# Nanobody side chains against a Chloroflexota protein

The target is the S-adenosyl-l-methionine hydroxide adenosyltransferase C-terminal domain-containing protein from a Chloroflexota bacterium.

Target sequence: MGFPLTDFGEVITSVTTLPLPQPYQAADGSVVGHIIHIDSFGNLITDIKSNDLPQARQAITIEAGEQLIFGLSRTYAEGSGLLALIGSDGYLEIALKEGNASVFLDAQVGDEVRIR

Starting nanobody, numbered sequentially along the chain: QVQLQESGGGLVMTGGSLRLSCAVSGRTFNVVVLAWFRQAPGKEREFVSGMPVDTGRTYSADSVKDRFTISRDKTKNTVYLQMNSLKPEDTAVYYCAAAVERDVVSIRDKGDYDYWGQGTQVTVSS

Every structure here is computed, and every effect comes from comparing the scores of predicted interfaces, with nothing measured at the bench.

## 1. N30D, D103Q and V105F

Together, N30D, D103Q and V105F are predicted to be very harmful, and the starting design remains the reference. In that design, the nanobody's CDR3 runs along a target strand, with backbone hydrogen bonds from D103 to target F70 and from V105 to target L68. The valine also rests against F70, while N30 in CDR1 makes no consistent contact.

The variant has no reliable docked structure. A phenylalanine might crowd the strand pairing, but this round cannot separate the three swaps.

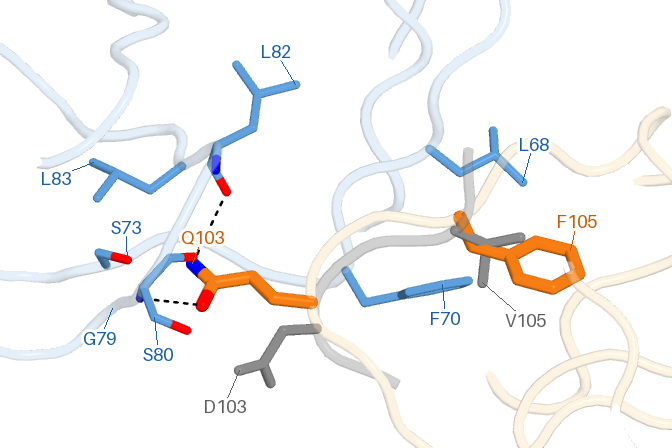
D103Q and V105F near target L68, F70 and L82, with old side chains in gray, new ones in orange and target residues in blue. The close-ups each come from a single predicted structure, whose polar contacts are dashed; the text follows the consensus of the predictions, so the two can differ.

## 2. T55V

T55V, in CDR2, is inferior by the score and is dropped. Threonine and valine both lie against target R116, so the contacts alone do not explain the loss. The two are nearly the same shape, with a methyl replacing a hydroxyl, and I would infer that the hydroxyl is more comfortable beside a charged arginine.

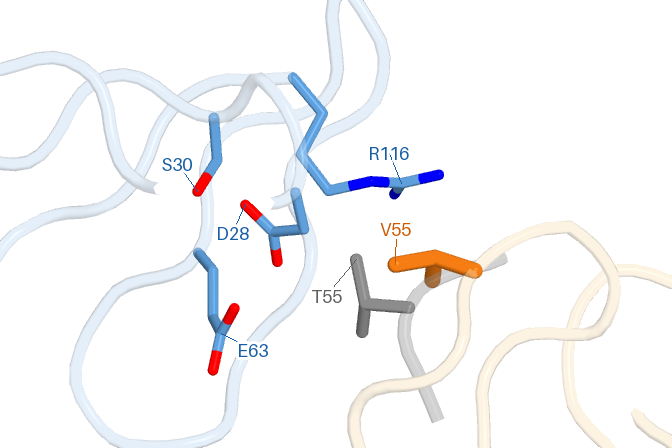
T55V with target D28, S30, E63 and R116.

## 3. V105I

V105I is predicted to be helpful and becomes the reference. Isoleucine keeps both the backbone hydrogen bond to target L68 and the side-chain contact with target F70. With no new partner, the reason is uncertain. Isoleucine shares the β-branching that suits valine to an extended strand, and its extra carbon may cover the aromatic ring a little better in this setting.

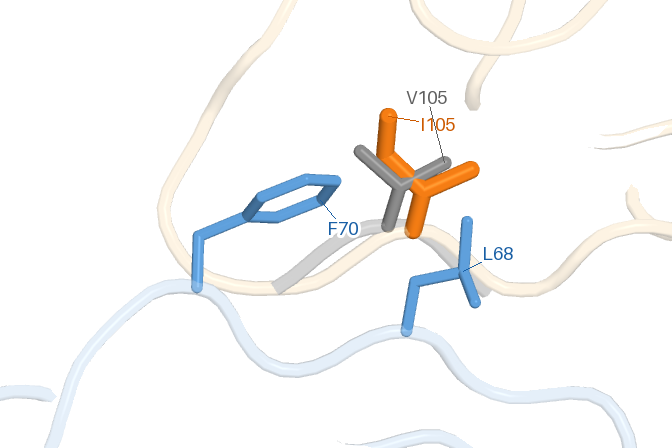
V105I beside target L68 and F70.

## 4. V32E, P52E and T55V

The combination of V32E, P52E and T55V is far inferior by the score, and none is kept. In CDR1, E32 still touches target F70, but puts a carboxylate where valine offered a nonpolar surface. In CDR2, E52 retains proline's contact with target L68 and gains a salt bridge to target R116, while coming close to the like charge of target E63. V55 stays against R116.

The new salt bridge does not rescue the design. Placing acids against hydrophobic residues and near another acid is plausibly costly, though T55V is already unfavorable alone and the blame cannot be apportioned.

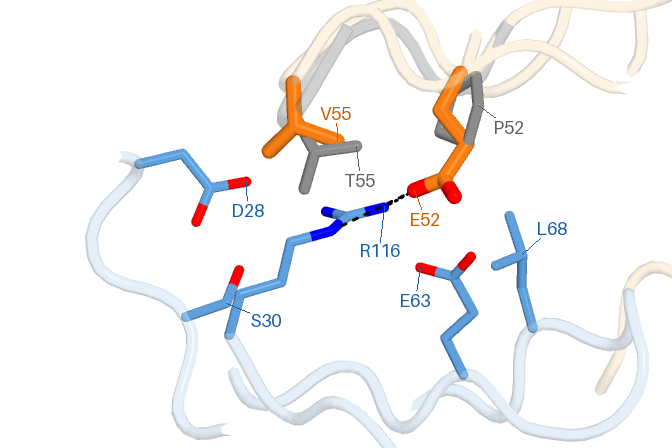
P52E and T55V among target D28, E63, L68 and R116.

## 5. P52I, V104L and R108F

P52I, V104L and R108F are predicted to be harmful as a set, so the reference stands. I52 reaches target E63 as well as L68, and L104 meets target I69 and L82 just as valine does. F108 stays against target E66 but cannot form arginine's salt bridge with it. Elsewhere, the nanobody's T55 picks up target D28, and its Y59 gains a hydrogen bond to the backbone of target G65.

The lost salt bridge is the most obvious suspect, since a phenyl ring is a poor partner for a carboxylate, but R108F is not tested alone.

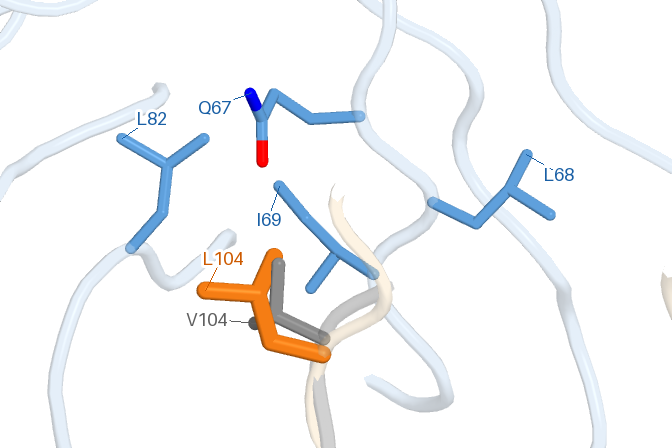
V104L with target Q67, L68, I69 and L82.

## 6. I107W

By the score, I107W is greatly inferior and is set aside. I107 continues the CDR3 pairing, with a backbone hydrogen bond to target E66 and its side chain against E66 and L68. Tryptophan preserves all this and spreads onto target E63, G65 and Q67, while the nanobody's Y59 loses its contact with E66.

My reading is that the indole is too bulky for a spot shared with CDR2 and displaces a useful neighbor. Touching more of the target need not mean fitting it better.

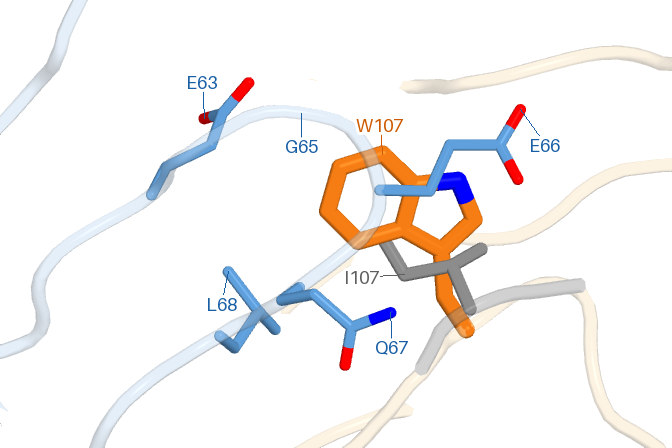
I107W against target E63, G65, E66, Q67 and L68.

## 7. R57L, Y59Q and I105E

The model predicts R57L, Y59Q and I105E to be severely harmful together, and they are discarded. In the reference, the nanobody's R57 forms a salt bridge with target E63 and lies against target R114 despite their like charges. Y59 hydrogen-bonds to E63 and touches target E66, and I105 rests on target F70.

The variant cannot be placed on the target with confidence. Leucine cannot make the salt bridge, glutamine lacks tyrosine's ring and reach, and glutamate brings charge to a nonpolar contact. Any of these could contribute.

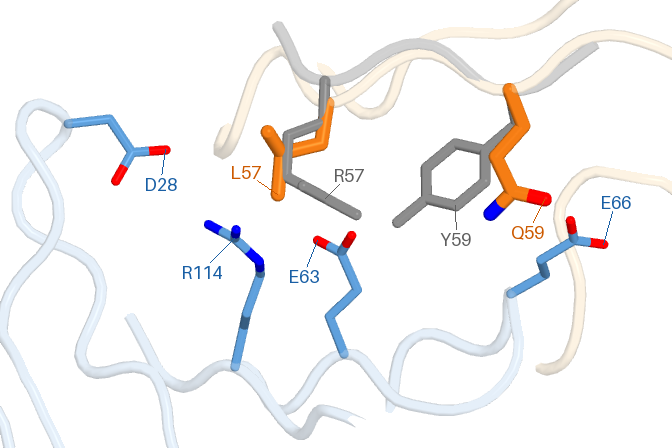
R57L and Y59Q laid onto the earlier design's pose, near target D28, E63, E66 and R114.

## 8. P52L

P52L is superior by the score and is carried forward as the new reference. Where proline touches only target L68, leucine also reaches target E63, and the nanobody's T55 now meets target D28.

Leucine probably fills space that proline leaves open, without bringing a charge near E63. Isoleucine makes the same contacts in round 5, which hints that the loss there comes from the accompanying swaps, although the two side chains need not fit equally well.

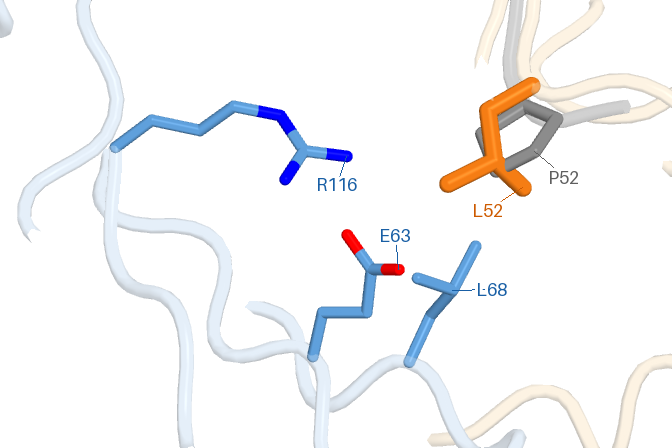
P52L with target E63, L68 and R116.

## 9. E101D

E101D is predicted to be strongly harmful and is not retained. E101, in CDR3, lies against target F70, whereas the shorter aspartate holds no lasting contact with the target. Over in CDR2, L52 loses target E63 and T55 loses target D28, the very contacts gained in round 8.

The charge is unchanged, which points to length. The methylenes of a longer side chain can probably lie against the ring, and losing that support may shift the whole nanobody.

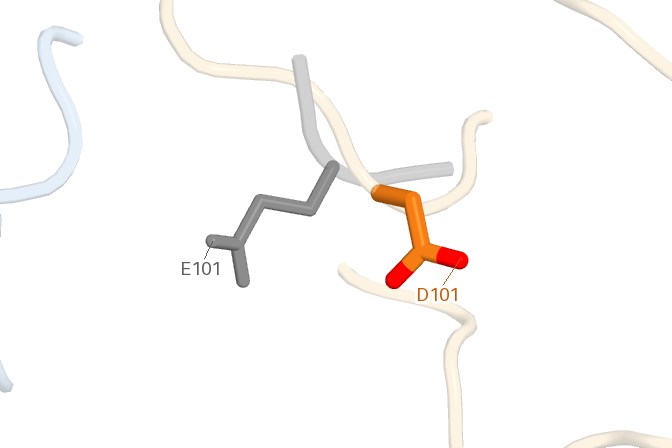
E101D, with the old binder laid onto the new pose and no target residue close enough to be drawn.

## 10. I105F

I105F comes out far inferior by the score, leaving the reference unchanged. Isoleucine bonds through its backbone to target L68 and leans on target F70, but with phenylalanine no trustworthy complex emerges.

A ring next to F70 might look attractive, yet it is probably too large here, and it gives up β-branching. Phenylalanine at 105 could therefore be enough to account for round 1, though that does not clear the other two swaps made there.

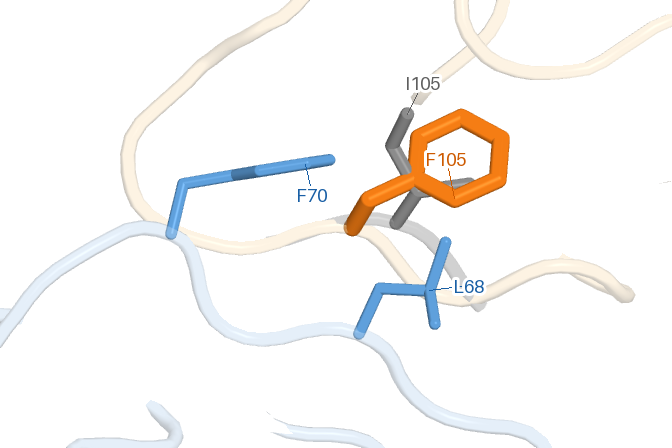
I105F beside target L68 and F70.

## 11. D54E

The CDR2 swap D54E is predicted to be harmful, so aspartate stays. D54 sits against target R116 and forms a salt bridge with it. Glutamate keeps both interactions and adds a salt bridge to the target's R57, a different residue from the nanobody's R57.

The contacts do not account for this result. Perhaps the short aspartate is already well positioned, and an exposed extra ion pair does not repay the cost of ordering a longer side chain.

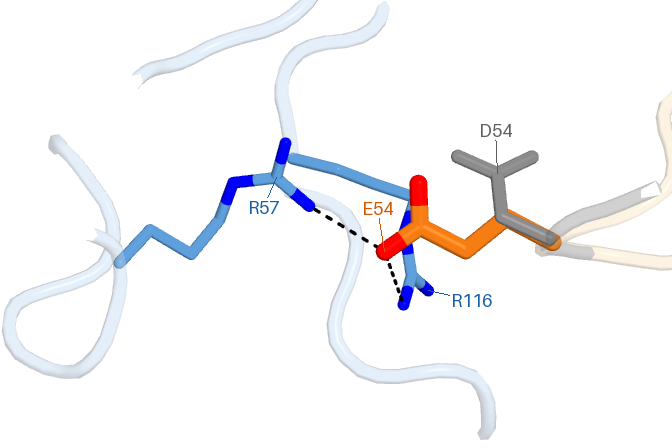
D54E with target R57 and R116.

## 12. L52W, R57Y and V104M

Made together, L52W, R57Y and V104M are markedly inferior by the score, and all are dropped. In the reference, L52 fits against target E63 and L68, the nanobody's R57 pairs with E63, and V104 touches target I69 and L82.

The variant yields no dependable binding mode. Tryptophan may overfill position 52, tyrosine gives up the salt bridge, and methionine trades a compact side chain for a flexible one. As in round 7, removing the nanobody's R57 coincides with losing the pose, but neither round isolates it.

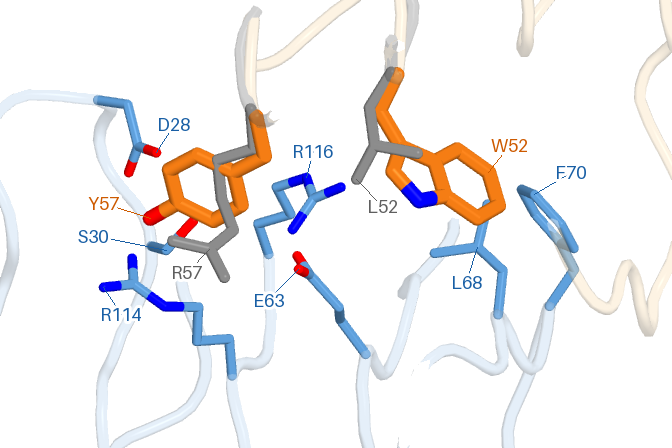
L52W and R57Y laid onto the earlier design's pose, near target E63, L68, R114 and R116.

## 13. E101K, D103K and I105V

E101K, D103K and I105V are jointly predicted to be helpful, and this variant takes over as the reference. K101 lies against target F70 as glutamate does, and K103 keeps the backbone hydrogen bond to F70. V105 holds its backbone bond to target L68 but no longer has isoleucine's contact with F70.

Lysine at 101 fits the idea that length matters more there than a negative charge. Replacing two acids with two bases may also suit a target surface carrying several acidic residues, although neither lysine forms a salt bridge. No single swap can take the credit, and given round 3, the return to valine may simply be tolerated.

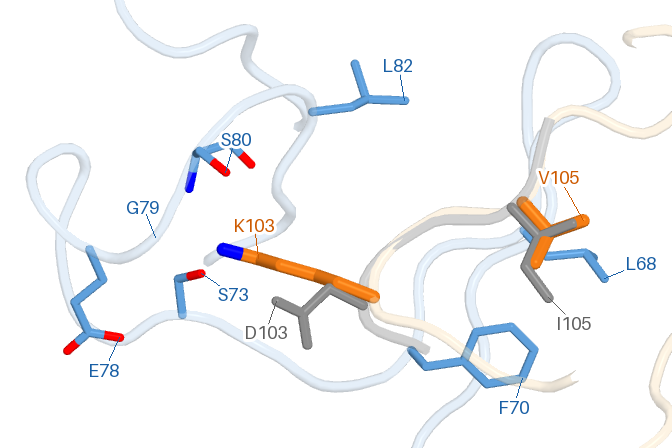
D103K and I105V near target L68, F70, E78 and L82.

## 14. V105S

V105S is inferior by the score, and valine is kept. Both residues make the same backbone hydrogen bond to target L68, so the contacts show no cause. Serine is more polar and less inclined to form a strand, which may leave the pairing less well ordered and less shielded from water.

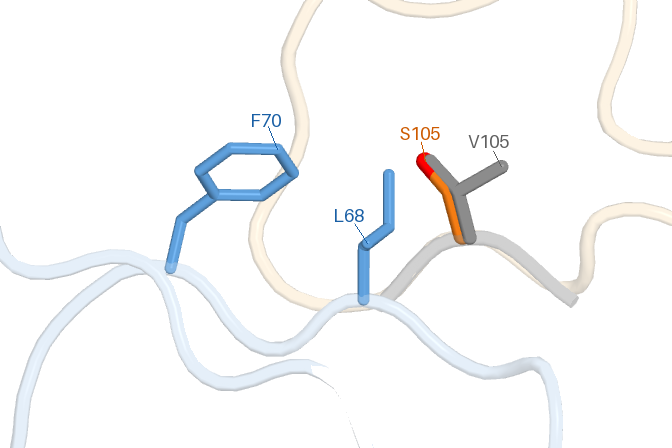
V105S beside target L68 and F70.

## 15. R102K

R102K is predicted to be harmless but brings no gain, so the reference keeps arginine. Either side chain only grazes target F70. The swap preserves the positive charge at a CDR3 position that hardly engages the target, which probably explains the indifference.

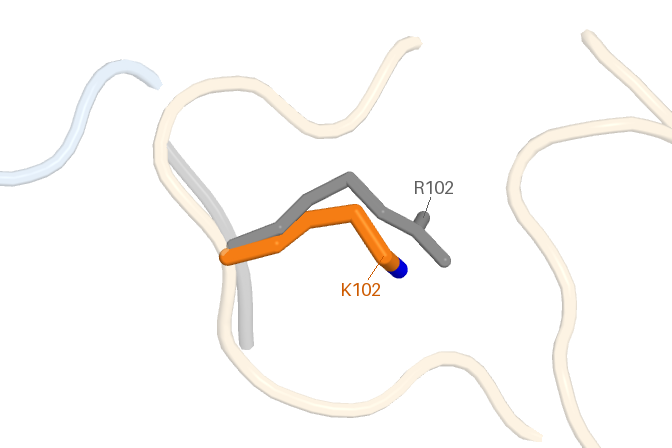
R102K, with no target residue close enough to be drawn.

## What this target wants

The best design is the one from round 13, far superior to the start by the score and with a confidently predicted interface. It carries P52L, E101K and D103K, with position 105 back at valine.

Final nanobody: QVQLQESGGGLVMTGGSLRLSCAVSGRTFNVVVLAWFRQAPGKEREFVSGMLVDTGRTYSADSVKDRFTISRDKTKNTVYLQMNSLKPEDTAVYYCAAAVKRKVVSIRDKGDYDYWGQGTQVTVSS

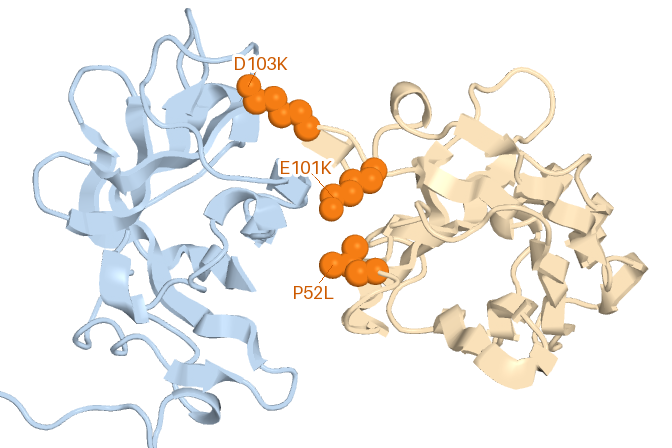
The whole final complex, with the target in pale blue, the nanobody in pale orange and side chains that differ from the start as orange spheres.

The predictions favor a CDR3 that pairs along the target's E66 to F70 stretch, through the backbone of nanobody residues 103, 105 and 107. Position 105 does best with a β-branched hydrophobic residue, valine or isoleucine, and position 107 prefers isoleucine to tryptophan. Position 101 appears to need a side chain long enough to reach target F70, and lysines at 101 and 103 belong to the best combination. The nanobody's V32 against F70, V104 against L82, S106 hydrogen-bonded to Q67 and R108 paired with E66 complete this side, though none is tested alone.

In CDR2, the predictions favor leucine at 52 against target L68 and E63, with aspartate at 54 and threonine at 55 beside target R116. The nanobody's R57 and Y59 both engage target E63 and seem worth keeping, on the evidence of combined swaps only.

They disfavor large aromatics at 105 and 107, serine at 105, aspartate at 101, glutamate at 54 and valine at 55. Less certainly, they argue against new acids beside target L68 and F70, and against giving up the salt bridges to target E63 and E66.